Engineer: Which surface of the target, holo-[acyl-carrier-protein] synthase, is the binder to cover?

Analyst: A stretch of beta strands from both ends of the chain, plus an adjoining loop. Every structure and binding outcome here is computed rather than measured.

Engineer: The target sequence is: MIRGIGIDLLETERIRAALERPGFREKYYTAAELALSPRQLANNFAVKEAVAKAFGFGFRYFGPVEIEVLRDAAGKPYVRLHGRAGKMALRLRIKKVHVSLSDTERHIMAAAVMER

The starting minibinder, 90 residues long, is: DYKKELYNLAKAMINAAKKLLKLYEKFKDEYEENGEEPNIMDEELRKIIIKIVETAIDYLEELEDEGYDDGDEVEDLIDEGKEILEKLKN

Computed backbone of the complex, before any changes:
């Protein structure tokens, strides 16, 4: 059963510029994520936004760092929820968060589907 | 070149829609196996896929109207988009 859906479409340059602002990286990314390229960080940003939209209340109750975006051996993105985001997923009985990512040099589309 | 960037965006949108369609079909098959009806969120996923594909087709048709020459790739992407829409008709 689908519990929530979120989509984010953004320009990569917007995130690349934001990465240079003080505090932005610490607010949005785990230490493991910060080892990624600027393009991968922008992709992760879009996934975090899509997941927050799928919850239905944005970042009201948790921060974007709590939505960690990782890649499996095949390079497919998946999310790991930490802290309050993890507790909220348990409260909502979310079994799995499906994410989809597609990008060009200039644009990123991310989607998130929460399965109960 | 804005035409190439618009083409790349539309292609990315079709590719994203294909991934979402696989997920939608998975849920639909699970509900049918269990004798259940799709929930309202399954219809929201269907509508989002349709919106993404229709928007991508609009971009691709604009490129055709402006004479963007990429062999048959624009036509192929439009056909792929239409196939996705046909699958979601049911």
């Amino acid at each position: 059963m689908i519990r929530g859906i979120g989509i984010d479409l953004l320009e990569t340059e917007r995130i690349r510029a934001a990465l240079e602002r003080p505090g932005f990286r610490e607010k949005y990314y785990t230490a493991a994520e910060l080892a990624l390229s600027p393009r991968q960080l922008a992709n992760n940003f879009a996934v975090k936004e899509a997941v927050a939209k799928a919850f239905g209340f944005g970042f009201r109750y948790f921060g974007p760092v709590e939505i960690e975006v990782l890649r499996d051996a095949a390079g497919k993105p998946y999310v790991r929820l930490h802290g309050r985001a993890g507790k909220m997923a348990l409260r909502l009985r979310i079994k799995k968060v499906h994410v989809s990512l597609s990008d060009t040099e200039r644009h990123i589309m991310a989607a998130a589907v929460m399965e109960r | 070149d804005y035409k190439k960037e618009l083409y790349n965006l539309a292609k990315a949108m079709i590719n994203a829609a294909k991934k979402l369609l696989k997920l939608y079909e998975k849920f639909k098959d699970e509900y049918e196996e269990n004798g259940e009806e799709p929930n309202i969120m399954d219809e929201e996923l269907r509508k989002i896929i349709i919106k993404i594909v229709e928007t991508a087709i609009d971009y691709l048709e604009e490129l055709e109207d402006e004479g963007y020459d990429d062999g048959d790739e624009v036509e192929d992407l439009i056909d792929e988009g239409k196939e996705i829409l046909e699958k979601l008709k049911n």

Does F27Y, in the binder's first helix, lose or gain affinity relative to the reference, meaning the best design so far?

Analyst: The starting design has no reliable docked position, so F27's partners are unknown. The mutant loses predicted affinity. Tyrosine adds a hydroxyl to the ring, but this mutant cannot be placed reliably either, so no contact explains the loss.

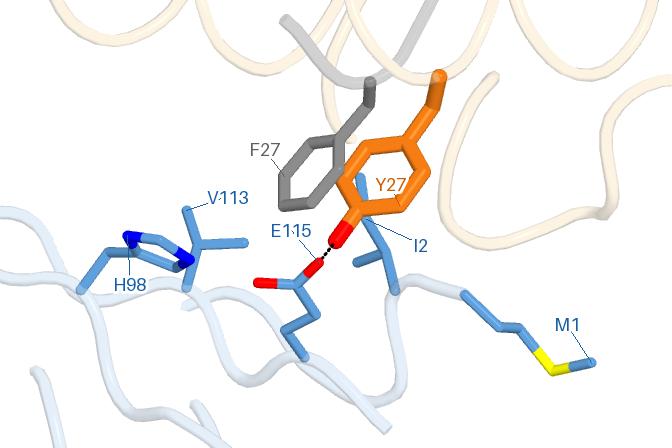
Binder edit F27Y near target M1, I2, H98, V113 and E115, with the old side chain gray, the new one orange and target residues blue. The close-ups each come from a single predicted structure, whose polar contacts are dashed; the text goes by what most predictions agree on, which may be fewer bonds.

Engineer: Do L9V and F27D in the first helix, together with L45E in the second, weaken binding?

Analyst: None of the old residues has known contacts. Yes, predicted binding weakens, and the placement stays uncertain. Trading two hydrophobic side chains for acids may be costly, but the three edits cannot be separated.

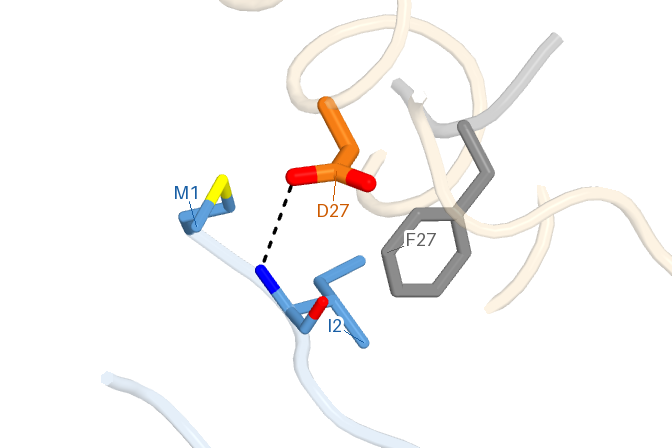
Binder edit F27D near target M1 and I2, with the old binder laid onto the new pose.

Engineer: Describe the change in predicted affinity from Y31R, in the first helix.

Analyst: What Y31 touches is unresolved. Predicted affinity holds about steady. Replacing the aromatic ring with a positive side chain brings no clear binding mode, and the starting design remains the reference.

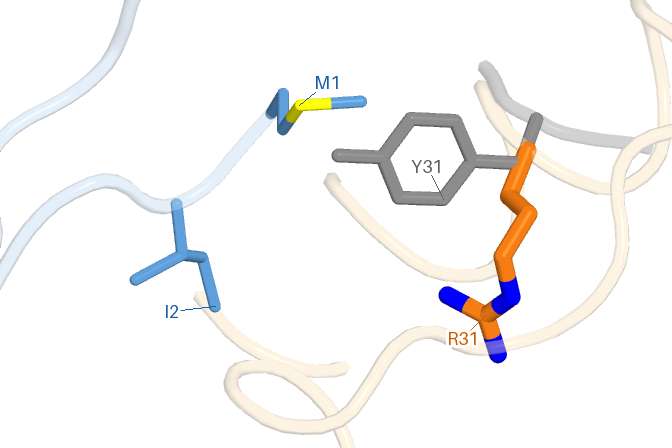
Binder edit Y31R near target M1 and I2.

Engineer: Give a verdict on L20F: tighter, looser or the same?

Analyst: This first-helix leucine has no assignable partner. Looser, by prediction. Phenylalanine is bulkier and more rigid, but without a dependable complex I cannot tie the loss to a clash.

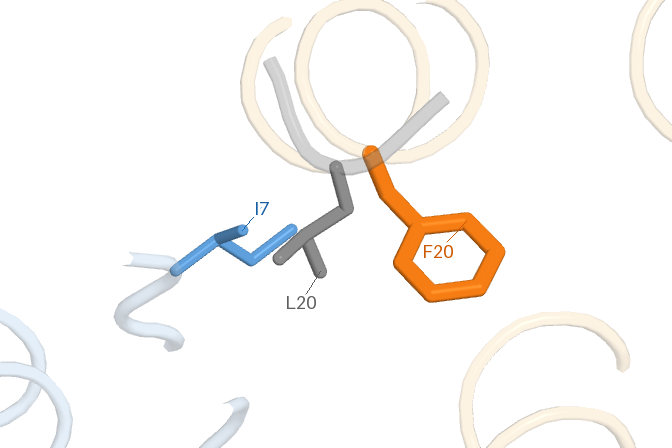
Binder edit L20F near target I7, with the old binder superimposed on the new pose.

Engineer: Is the L45M mutant a better binder than the reference?

Analyst: The contacts of L45, in the second helix, are likewise unknown. No, it is predicted to be poorer. Methionine is still hydrophobic, though unbranched and more flexible. The docking remains unsettled, leaving the cause open.

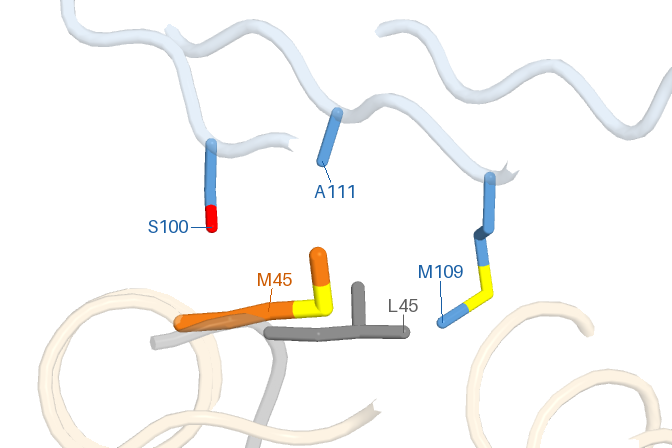
Binder edit L45M near target S100, M109 and A111, with the old binder overlaid on the new pose.

Engineer: If L9A went into the binder, would the complex be more or less stable?

Analyst: Binder L9 has no established contact in the reference. Less stable, according to the prediction, and again without a trustworthy placement. Alanine removes most of the side chain, so lost hydrophobic packing is a possibility.

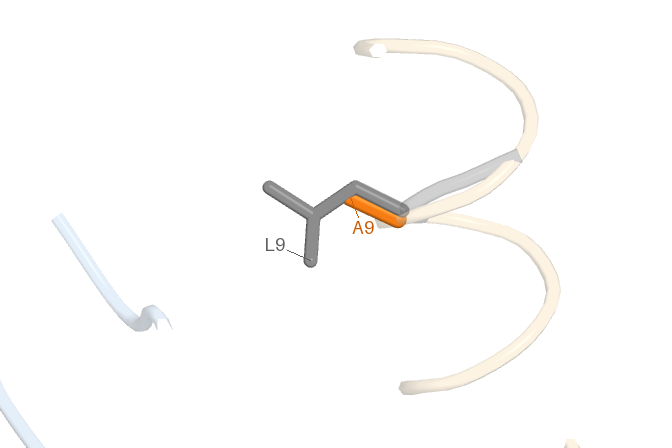
Binder edit L9A, with the old binder laid onto the new pose and no target residue close enough to draw.

Engineer: Does combining L20F, K26H and E30H, all in the first helix, lose or gain affinity?

Analyst: I cannot assign partners to the original three. The mutant loses predicted affinity, and its position is uncertain too. L20F is also unfavorable alone, so this says little about either histidine. The starting design is still the reference.

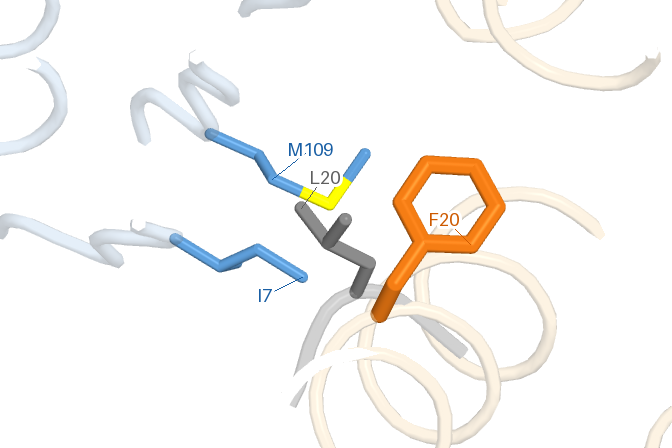
Binder edit L20F near target I7 and M109, with the old binder superimposed on the new pose.

Engineer: Do Y2E, N15K and K26Y, along the first helix, weaken binding?

Analyst: The old residues again have no defined contacts. No, they strengthen predicted binding, and this mutant becomes the reference. The binder now has a definite placement. Its Y26 packs against target E115 and hydrogen-bonds to it, its K15 grazes target S102, and its E2 makes no lasting contact. Tyrosine plausibly suits a glutamate by offering both a ring and a hydrogen-bond donor, but no single edit can take the credit.

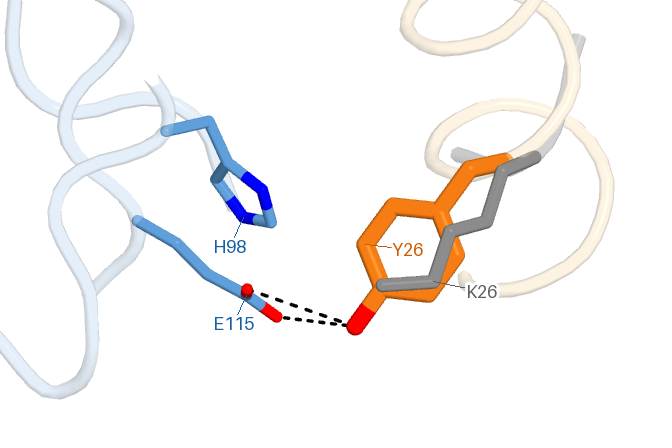
Binder edit K26Y near target H98 and E115.

Engineer: What happens to predicted affinity with L9Y, K15S and F27Y?

Analyst: In the reference, binder L9 rests against target H107, K15 brushes target S102, and F27 packs against target I2, V113 and E115. Predicted affinity falls sharply. The binder no longer docks reliably, so the edits are dropped. The larger, more polar tyrosines may disturb both packing sites. That fits F27Y's earlier loss, though the blame here cannot be divided.

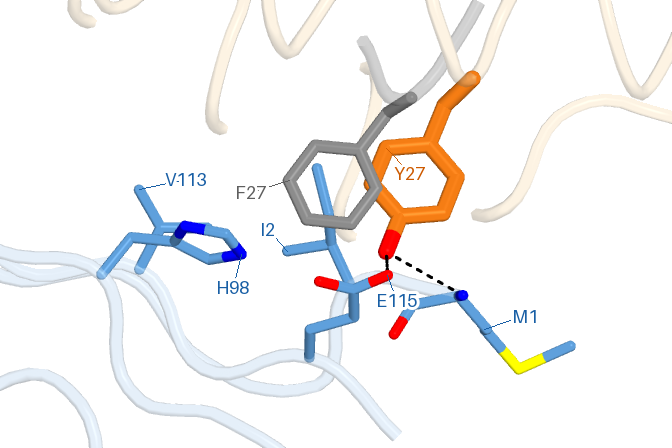
Binder edit F27Y beside target M1, I2, H98, V113 and E115.

Engineer: Is binding tighter, looser or the same with K19D?

Analyst: Binder K19, midway along the first helix, lies against target S100 and hydrogen-bonds to the backbone of target L101. Much tighter, by prediction, and the edit joins the reference. D19 keeps the packing against S100 and now hydrogen-bonds to it. Farther away, binder E2 gains a salt bridge with target R106, and binder E5 gains hydrogen bonds to target T104 and H107. A short acceptor may suit the serine better than a long lysine does, letting the helix settle against the loop.

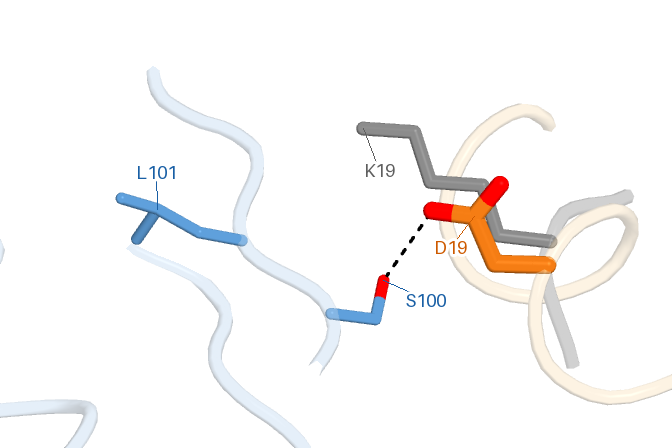
Binder edit K19D near target S100 and L101.

Engineer: Does A16V make a better binder than the reference?

Analyst: A16, in the first helix, sits against target M109. Yes, it is the better binder in the predictions and becomes the reference. V16 touches the same methionine, and its extra methyl groups probably fill the space more fully. Elsewhere, binder E5 gains a hydrogen bond to the backbone of target R106, while the backbone of binder A12 loses one to target S102, suggesting a small shift of the helix.

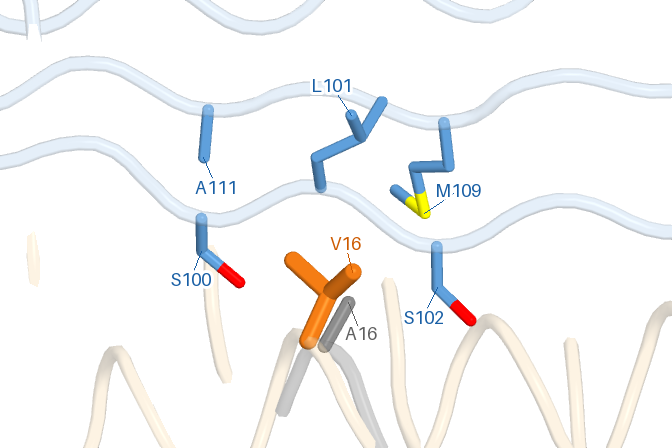
Binder edit A16V near target S100, L101, S102, M109 and A111.

Engineer: Would D19N, L20M and I48T together make the complex more or less stable?

Analyst: Binder D19 packs against and hydrogen-bonds to target S100, L20 contacts target A111, and I48, in the second helix, covers target I5 and I7. The complex is predicted to be less stable, so the reference stands. N19 keeps both interactions with S100, and M20 reaches I7 as well as A111, but T48 retains only I7. Losing the hydrophobic contact with I5 could matter, as could removing the charge at 19 or adding flexibility at 20. This mutant cannot distinguish them.

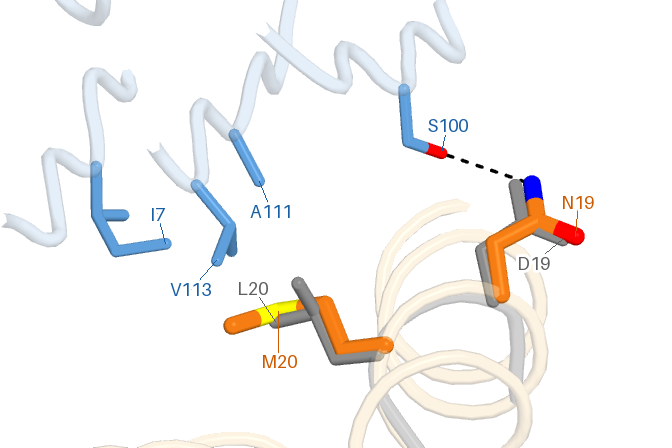
Binder edits L20M and D19N near target I7, S100, A111 and V113.

Engineer: Does K15L lose or gain affinity?

Analyst: Binder K15 only skims target L101 and S102. Neither gain nor loss is predicted, so lysine stays. L15 just brushes S102. The position seems too peripheral for the choice between a charged and a hydrophobic side chain to matter much.

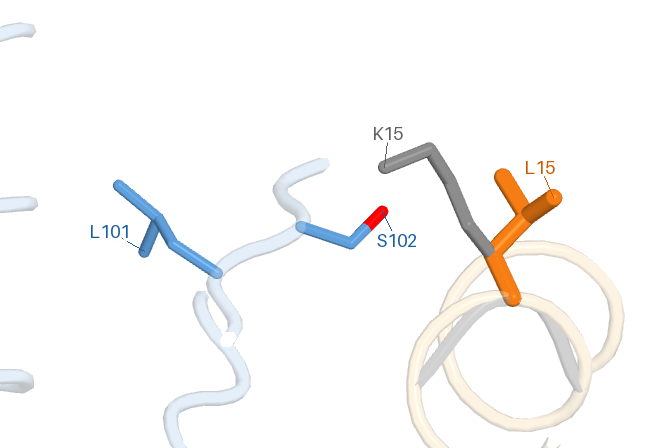
Binder edit K15L near target L101 and S102.

Engineer: Does L9D weaken binding?

Analyst: Binder L9 leans on target H107. Yes, predicted binding weakens greatly, and leucine is kept. D9 still touches H107 and even hydrogen-bonds to it, but binder E5 loses its hydrogen bonds to target T104, H107 and the backbone of R106. A second acid one helical turn from E5 may repel it and compete for the histidine. A new hydrogen bond can thus come at the expense of a neighboring network.

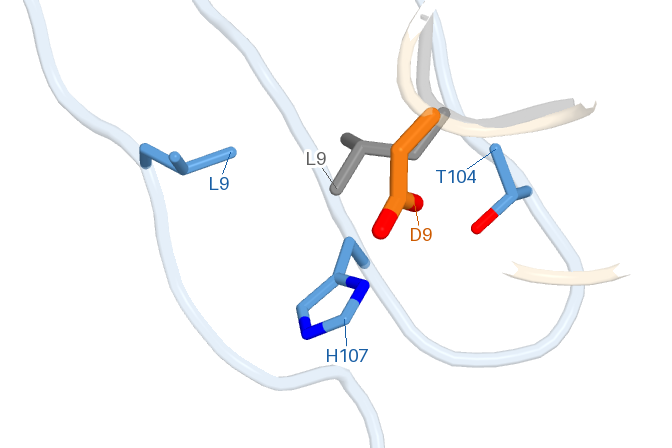
Binder edit L9D near the target's own L9, T104 and H107.

Engineer: Describe how predicted affinity responds to E2A.

Analyst: E2, at the start of the first helix, forms a salt bridge with target R106. Predicted affinity is essentially unchanged, and the reference keeps glutamate. A2 has no persistent contact with the target, so the bridge appears to add little, perhaps because water competes for charges at the interface's edge.

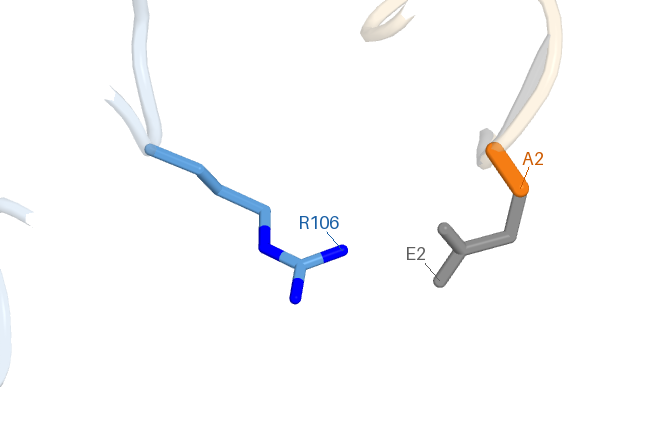
Binder edit E2A near target R106.

Engineer: What is the verdict on I48Y: tighter, looser or the same?

Analyst: Binder I48 lies across target I5 and I7. About the same, by prediction, so isoleucine stays. Y48 covers both residues too, which suggests there is room for a larger side chain that preserves this packing.

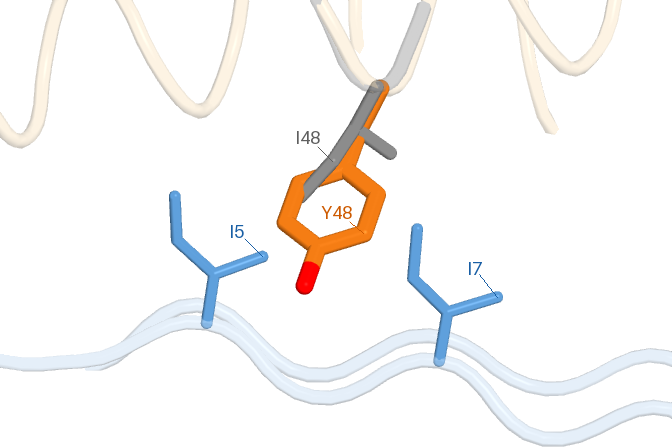
Binder edit I48Y near target I5 and I7.

Engineer: Which design is best overall?

Analyst: The one carrying Y2E, N15K, A16V, K19D and K26Y. Its predicted binding is far better than the starting design's, and its interface is modelled with confidence.

Its sequence is: DEKKELYNLAKAMIKVAKDLLKLYEYFKDEYEENGEEPNIMDEELRKIIIKIVETAIDYLEELEDEGYDDGDEVEDLIDEGKEILEKLKN

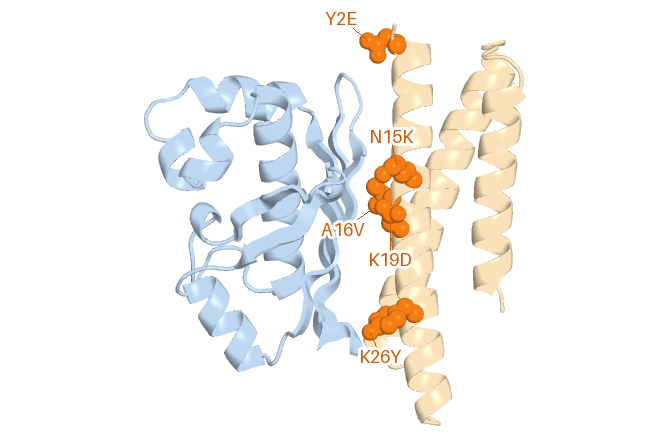
The whole final complex, with the target pale blue, the binder pale orange and side chains that differ from the start as orange spheres.

Engineer: What does this target want from a binder?

Analyst: The predictions favor a hydrophobic face across the strands, with polar partners at specific spots. On the binder's first helix, M13 and V16 meet target M109, with valine preferred to alanine. Binder L20 meets target A111, L23 meets target H98 and V113, and F27 covers target M1, I2, V113 and E115. On the second helix, M41, L45 and I48 cover the target strand from I2 to I7, and I52 reaches target M109. Binder M13, L23, M41 and I52 are never varied, so their roles rest on modelled contacts alone.

Among polar contacts, the predictions favor aspartate at binder position 19 against target S100, and an undisturbed binder E5 bonding to target T104, R106 and H107, with leucine beside it at position 9. Binder Y26 pairs with target E115, though its contribution is not isolated. There is latitude for alanine at binder position 2, leucine at 15 and tyrosine at 48.

The predictions argue most clearly against an acid at binder position 9. They also disfavor alanine there, phenylalanine at 20, tyrosine at 27 and methionine at 45, although those single edits come from designs whose placement on the target is uncertain.